Designing a minibinder against the toxin RelE

An arginine projects from a helix of the target, the addiction module toxin RelE from Hyphomicrobiales, at a site that also takes in a neighboring helix and a leucine-bearing strand. All structures and outcomes here are computer predictions, not measurements.

Target sequence: MPRLVLSRQAARFLEALPTKQARQIAEKIAALAENPDAPASEPLRGYAPMRRLKAGEFRIVFVVEQDVLEIRLIGKRNDDEIYKALARALRK

Starting binder, 93 residues: QSPLNNDEFRTALAKKLKAVVGDDYIPFAHVDGDALYYRLIERRSKSGKDKMFIVSATGELRQKGPASPEDKARLEEAARVAQEALKEAIAAQ

Predicted structure:
Amino acid sequence: MPRLVLSRQAARFLEALPTKQARQIAEKIAALAENPDAPASEPLRGYAPMRRLKAGEFRIVFVVEQDVLEIRLIGKRNDDEIYKALARALRK
Amino acid sequence: QSPLNNDEFRTALAKKLKAVVGDDYIPFAHVDGDALYYRLIERRSKSGKDKMFIVSATGELRQKGPASPEDKARLEEAARVAQEALKEAIAAQ
Repeated sequence: MPRLVLSRQAARFLEALPTKQARQIAEKIAALAENPDAPASEPLRGYAPMRRLKAGEFRIVFVVEQDVLEIRLIGKRNDDEIYKALARALRK
Repeated sequence: QSPLNNDEFRTALAKKLKAVVGDDYIPFAHVDGDALYYRLIERRSKSGKDKMFIVSATGELRQKGPASPEDKARLEEAARVAQEALKEAIAAQ
């Protein structure tokens, strides 16, 4: 079972949420860590090897490398900000 | 070179913390500056109120939401375990 790591953006996003919503996201992430190939996740088109997990109104972008599952970004469904953040991260 | 940035240390610490908190909490590693924190989010809550804790490798403990005496004691032990692991890692350098 891989080690769970949050990016700074993901950690700040979870901290800002009401605790109930943060728990719901965390439970989805924990289930993902037990089965990273679960059907609920899908490749993030154009951003291999990143994948996306749906958690209610939230979207979770992650990558699995070796023994680490890193949560790169968390945002709301249809939130342009999550994709703008991805573009900035890829540029450095 | 801080042990907090070492992957082997982070992996070993995560295992120790999981042994202390069990399946009641979902741990996440979180870096803020030069500090490593673990966010512990309660997996299931029978009270209907969710709990979230932050435990640092330096032993800082913060709680969001109400805590029973049993929850507090467990999280203080997790903080002690993190402090001991960090002291051991520094001494091994």

Every substitution is made in the binder, and each design is compared with the reference, the best design so far.

1. Problem: The starting design has no reliable modelled pose, so the contacts of its second strand are unknown. What does changing arginine 39 to tyrosine in that strand do?

Solution: Predicted affinity increases greatly, and this design becomes the reference. Tyr39 lies against target Leu6, Ala11 and Glu15 and hydrogen-bonds to Glu15. An aromatic ring probably suits this partly nonpolar patch better than a flexible, charged chain.

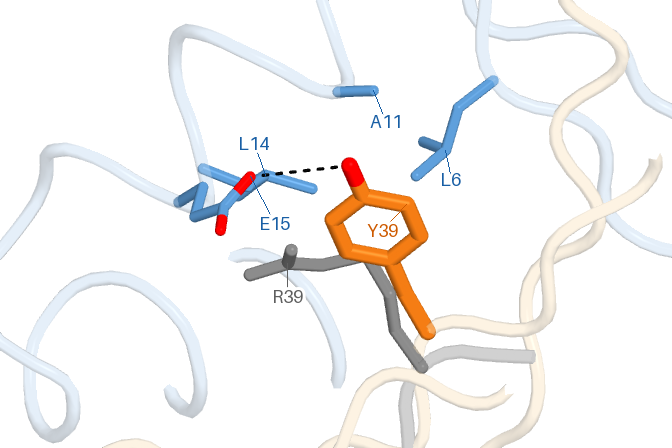
Arginine 39 to tyrosine, with the old side chain in gray, the new one in orange and target Leu6, Ala11, Leu14 and Glu15 in blue. In every panel, a dashed line is a polar contact in that particular model; some don't hold up in repeat predictions, and the text doesn't count them.

2. Problem: Phe28, in the binder's first strand, rests on target Leu4, Leu6, Ala26 and Ile29. What follows from changing phenylalanine 28 to tyrosine?

Solution: The modelled interaction gets much weaker, and Phe28 stays. No dependable pose remains to inspect, but the added hydroxyl would probably be crowded among nonpolar side chains, with no hydrogen-bond partner.

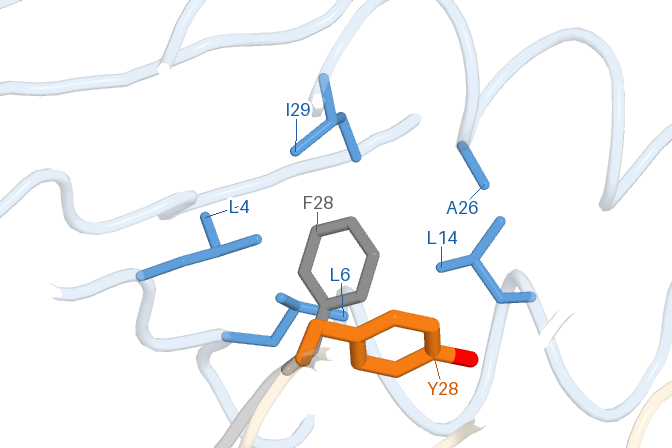
Phenylalanine 28 to tyrosine, near target Leu4, Leu6, Ala26 and Ile29.

3. Problem: In the same strand, Ile26 contacts target Ala26, Glu27 and Ala30, while His30 hydrogen-bonds to the backbone of target Leu6 and touches Arg8 and Ala11. How does a design fare with isoleucine 26 to leucine and histidine 30 to tyrosine?

Solution: It comes out far behind in the prediction and is dropped. The model cannot place it with confidence. Leucine favors strands less than isoleucine, and tyrosine may be too bulky, but the pair does not reveal which matters.

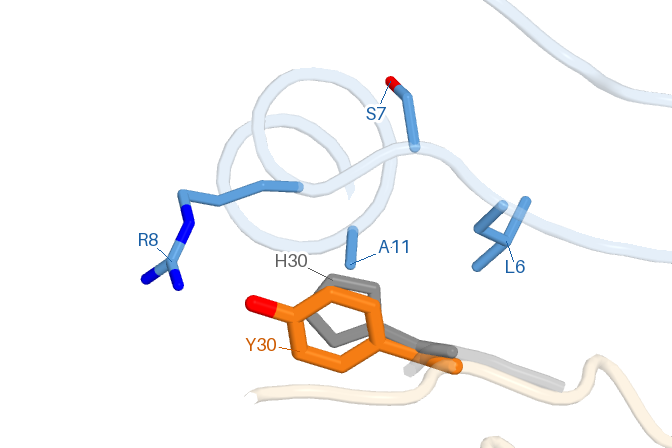
Histidine 30 to tyrosine, near target Leu6, Ser7, Arg8 and Ala11.

4. Problem: Phe28 covers target Leu4, Leu6, Ala26 and Ile29, and Tyr39 meets Leu6, Ala11 and Glu15. What if phenylalanine 28 to tyrosine is combined with tyrosine 39 to leucine?

Solution: The combination is computed to be highly unfavorable, so the reference stands. Again the pose is uncertain. Tyr28 alone has a similar effect, so Leu39 offers no rescue, and its own effect is unknown.

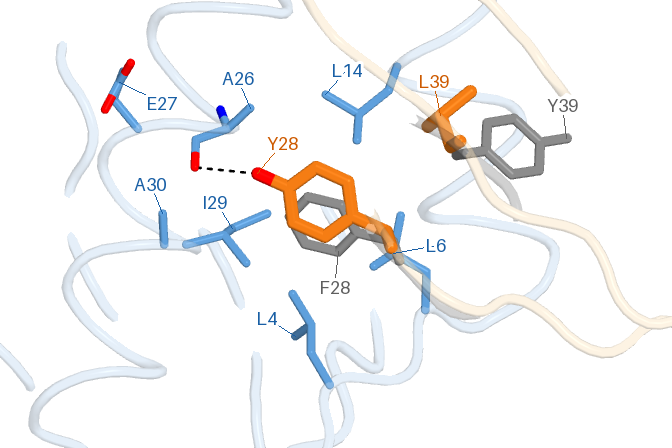
Phenylalanine 28 to tyrosine and tyrosine 39 to leucine, with target residues including Leu4, Leu6, Ala26 and Ile29.

5. Problem: Glu42, in the binder's second strand, only grazes target Arg23. What is the effect of glutamate 42 to serine?

Solution: The substitution is predicted to boost binding and is carried forward. Ser42 also hardly reaches Arg23, but target Thr19 gains a hydrogen bond from the backbone of binder Asp50 and a contact with binder Lys64. The benefit may be indirect, with the smaller residue letting nearby parts of the binder settle.

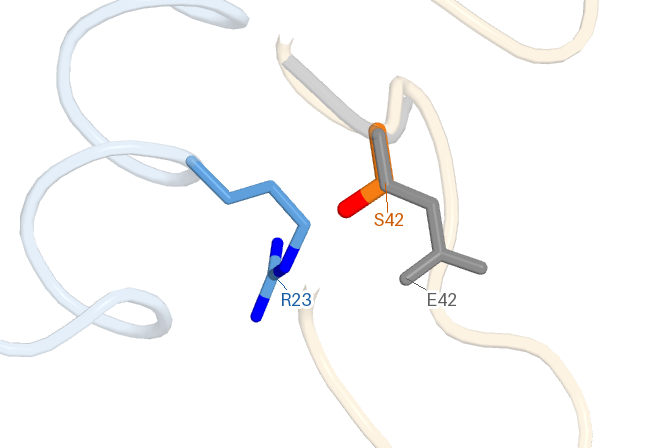
Glutamate 42 to serine, beside target Arg23.

6. Problem: Val55, in the binder's third strand, has no lasting contact with the target. Does valine 55 to isoleucine matter?

Solution: Predicted affinity is about the same, and Val55 stays. Ile55 makes no steady contact either, and both branched side chains presumably suit the strand.

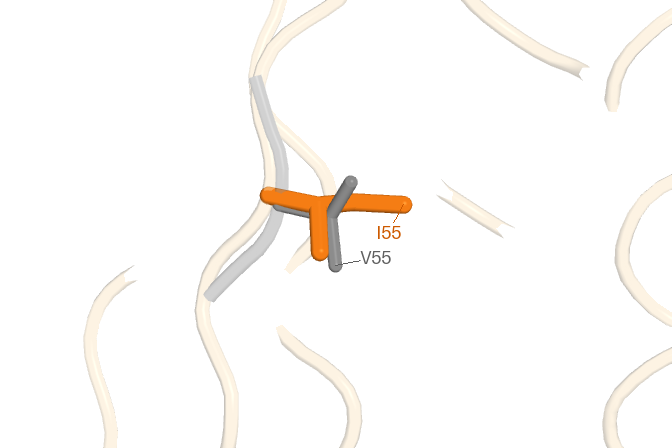
Valine 55 to isoleucine, with no target residue close enough to draw.

7. Problem: The binder's loop residue Asp50 touches target Thr19, Lys20 and Arg23, with a backbone hydrogen bond to Thr19 and a salt bridge to Arg23. What does aspartate 50 to valine do?

Solution: It is predicted to diminish binding sharply and is not kept. Val50 touches the same residues but loses the salt bridge and the hydrogen bond. Nonpolar contact seems a poor replacement for a carboxylate beside this positively charged stretch.

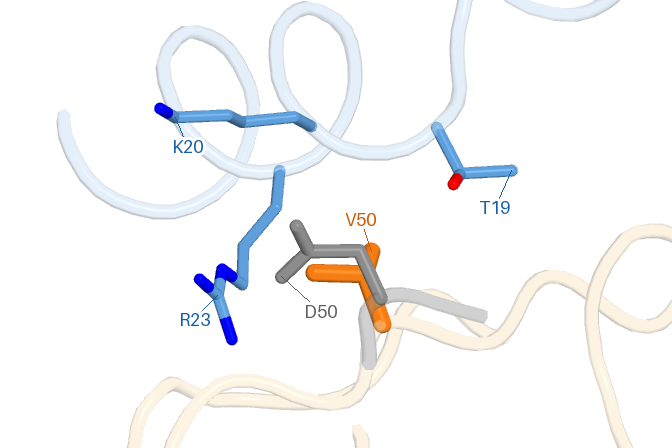
Aspartate 50 to valine, facing target Thr19, Lys20 and Arg23.

8. Problem: The ring of binder Phe28 spans target Leu4, Leu6, Ala26 and Ile29. How does phenylalanine 28 to leucine compare?

Solution: The modelled interaction gets weaker, so Phe28 remains. Leu28 reaches Leu4 and Leu6 but not Ala26 or Ile29. Elsewhere, the Asp50 hydrogen bond and Lys64 contact with target Thr19 disappear, and binder Arg44 approaches the like-charged target Arg23. Taken with the tyrosine result, this suggests a pocket that needs a large, wholly nonpolar side chain.

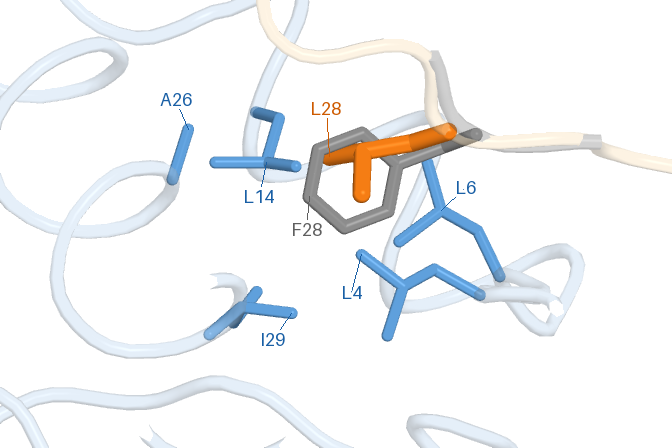
Phenylalanine 28 to leucine, near target Leu4, Leu6, Ala26 and Ile29.

9. Problem: Ser45 sits in a binder loop without steady target contact. What comes of serine 45 to valine?

Solution: The design comes out level in the prediction, leaving the reference unchanged. Val45 also stays off the target. Neighboring Arg44 now lies against target Arg23, where added contact and charge repulsion may offset each other.

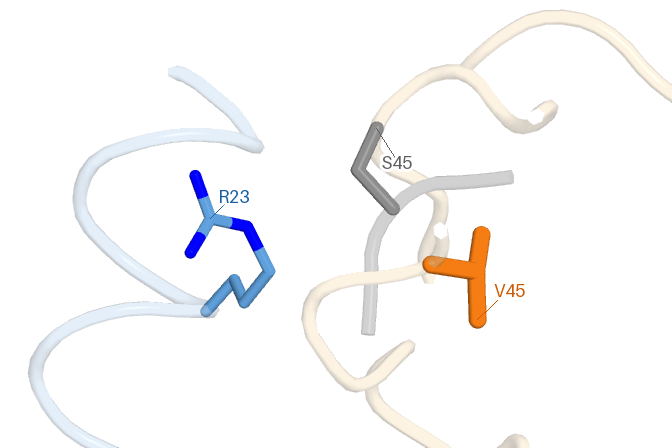
Serine 45 to valine, with target Arg23.

10. Problem: Ala29, in the binder's first strand, pairs with target Leu4 and Leu6 through backbone hydrogen bonds. What happens with alanine 29 to glutamate?

Solution: Predicted affinity increases, giving a new reference. Glu29 keeps the strand pairing, lies along target Arg3 and forms a salt bridge with it, while binder Ala14 also gains contact with Arg3. The complementary charge is the likely cause.

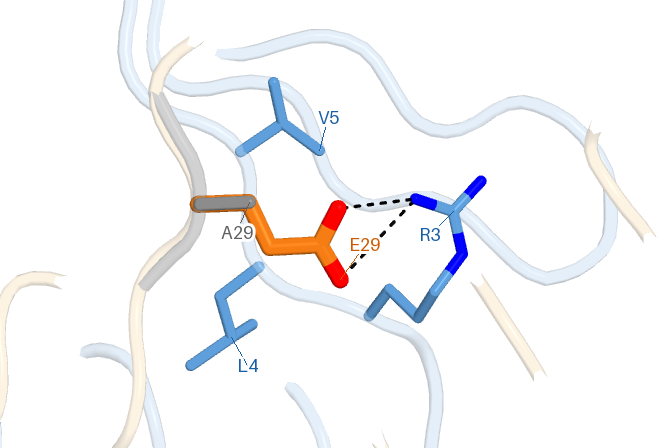
Alanine 29 to glutamate, beside target Arg3, Leu4 and Val5.

11. Problem: Binder His30 hydrogen-bonds to the backbone of target Leu6 and leans on Arg8 and Ala11. What does histidine 30 to serine change?

Solution: The modelled interaction is about as strong as before, and His30 is retained. Ser30 preserves the hydrogen bond but loses the contacts with Arg8 and Ala11, which suggests that they contribute little.

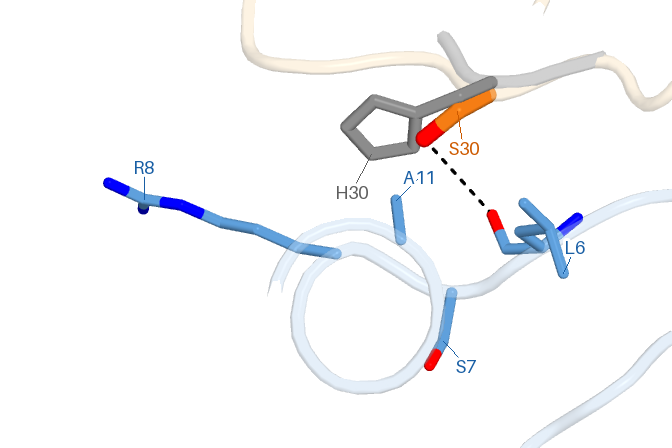
Histidine 30 to serine, near target Leu6, Ser7, Arg8 and Ala11.

12. Problem: In the current reference, Tyr39 touches target Leu6, Ala11 and Glu15, though its earlier hydrogen bond is no longer seen. How does tyrosine 39 to phenylalanine fare?

Solution: The substitution is computed to be roughly neutral, and Tyr39 stays. Phe39 still covers Leu6 and Ala11 but not Glu15. The ring, rather than the hydroxyl, therefore seems to account for the gain over arginine.

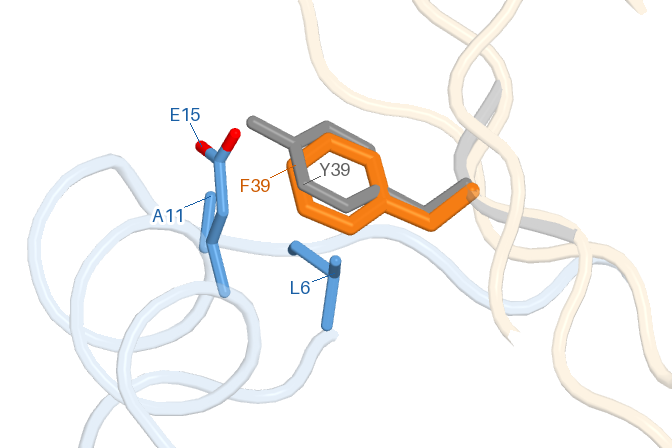
Tyrosine 39 to phenylalanine, facing target Leu6, Ala11 and Glu15.

13. Problem: Binder Glu29 contacts target Arg3, forms a salt bridge with it and shares backbone hydrogen bonds with Leu4 and Leu6. What results from glutamate 29 to isoleucine?

Solution: The design comes out behind in the prediction and is set aside. Ile29 keeps the strand pairing and still touches Arg3, but has no salt bridge. As with alanine, the missing negative charge is the probable shortfall.

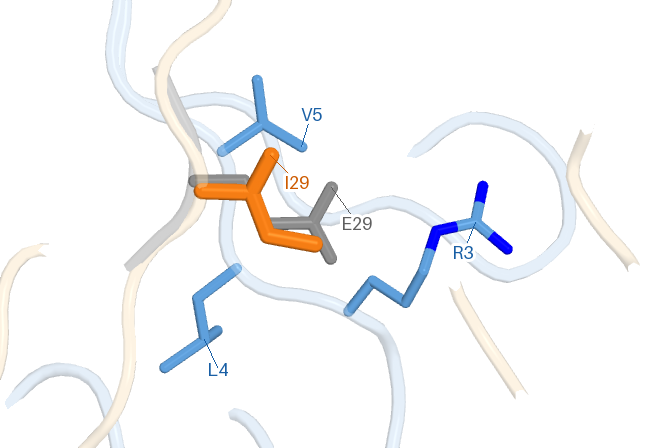
Glutamate 29 to isoleucine, beside target Arg3, Leu4 and Val5.

14. Problem: The binder's loop residue Arg43 brushes target Arg23, Glu27, Ala30 and Glu34. What does reversing its charge, arginine 43 to aspartate, do?

Solution: Predicted affinity hardly moves, and Arg43 is kept. Asp43 sits near the like-charged Glu27 without evident cost, perhaps because this loosely held position is exposed to water.

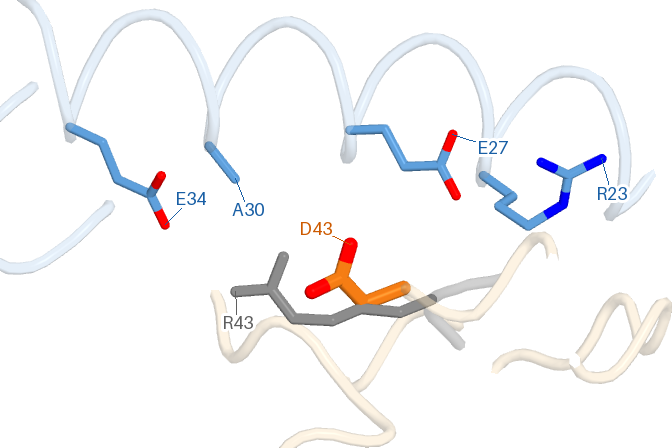
Arginine 43 to aspartate, with target Arg23, Glu27, Ala30 and Glu34.

15. Problem: Thr11, in the binder's first helix, makes only a glancing contact with target Arg3. What is the effect of threonine 11 to leucine?

Solution: The substitution is computed to be unfavorable, so Thr11 stays. Leu11 makes fuller contact with Arg3, which does not explain the loss. A bulky nonpolar group may disturb the polar surroundings of that arginine.

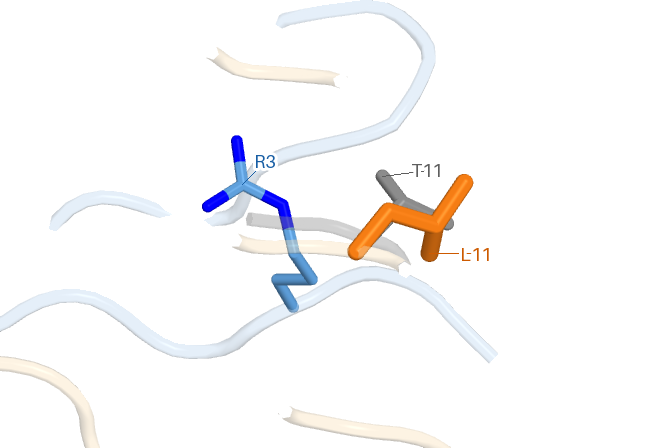
Threonine 11 to leucine, beside target Arg3.

16. Problem: Neither Asn5, in a binder loop, nor Leu17, in its first helix, holds any steady target contact. What follows from asparagine 5 to lysine together with leucine 17 to isoleucine?

Solution: The pair comes out ahead in the prediction and becomes the reference. Neither new residue has steady contact with the target, so the contacts offer no explanation. An effect on the binder's own fold is possible, and neither substitution can be credited alone.

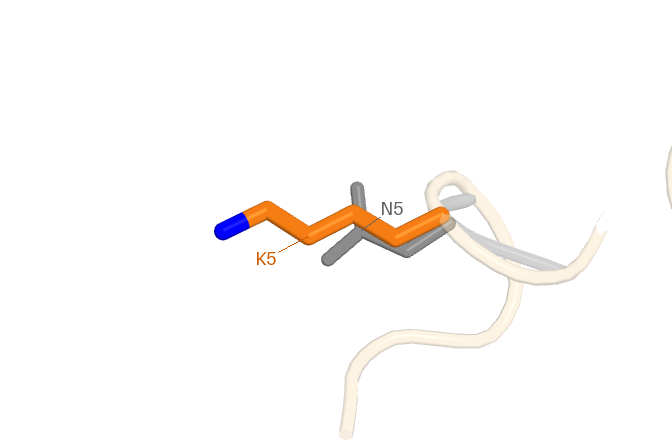
Asparagine 5 to lysine, with no target residue close enough to draw.

17. Problem: Binder Asp50 touches target Thr19, Lys20 and Arg23 and forms a salt bridge with Arg23, while Met52, in the third strand, rests on target Glu15. What happens with aspartate 50 to glutamate and methionine 52 to glutamine?

Solution: Predicted affinity decreases, and the reference holds. Glu50 keeps the salt bridge and hydrogen-bonds to the backbone of Lys20, but both it and binder Lys64 lose contact with Thr19. Gln52 only skims target Leu14, Thr19 and Ala22, while binder Tyr39 touches Glu15. A looser fit around Thr19 may be responsible, though the substitutions cannot be separated.

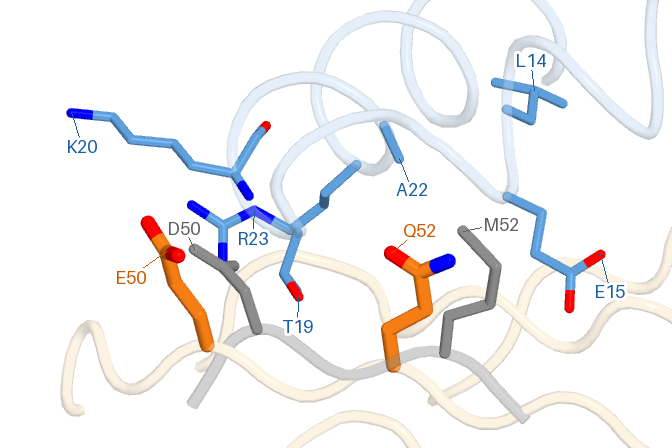
Aspartate 50 to glutamate and methionine 52 to glutamine, with target residues including Glu15, Thr19, Lys20 and Arg23.

The best design overall is design 16, which carries Lys5, Ile17, Glu29, Tyr39 and Ser42. It has a confidently modelled interface and comes out far ahead of the start in the prediction.

Final sequence: QSPLKNDEFRTALAKKIKAVVGDDYIPFEHVDGDALYYYLISRRSKSGKDKMFIVSATGELRQKGPASPEDKARLEEAARVAQEALKEAIAAQ

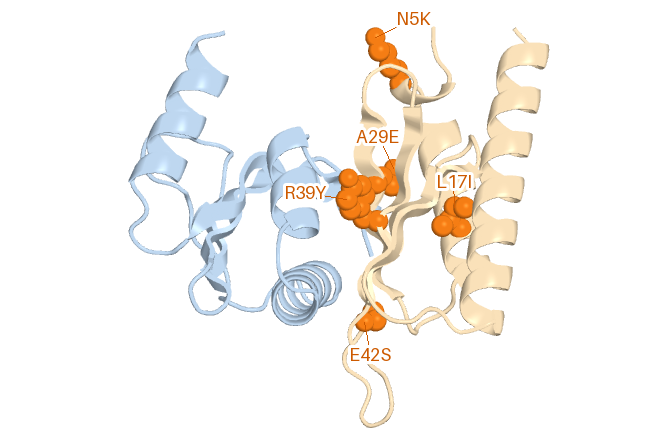
The final complex, with the target in pale blue, the binder in pale orange and side chains that differ from the start as orange spheres.

What does this target want from a binder? The predictions favor a strand that pairs with the backbone of target Leu4 and Leu6, with phenylalanine at binder position 28 filling the nonpolar pocket between that strand and target Ala26 and Ile29. They also favor an aromatic ring at 39 over target Leu6 and Ala11, glutamate at 29 for target Arg3, and aspartate at 50 for target Arg23, close to Thr19. Serine is preferred to glutamate at 42, and histidine or serine serves at 30. Binder Asp7, Asp32 and Arg62 add modelled salt bridges to target Arg3, Arg8 and Glu15, respectively, though their worth is untested.

The predictions tolerate the substitutions tried at 43, 45 and 55. They disfavor a hydroxyl or a smaller side chain at 28, arginine at 39, leucine at 11, and nonpolar replacements for the acids at 29 and 50.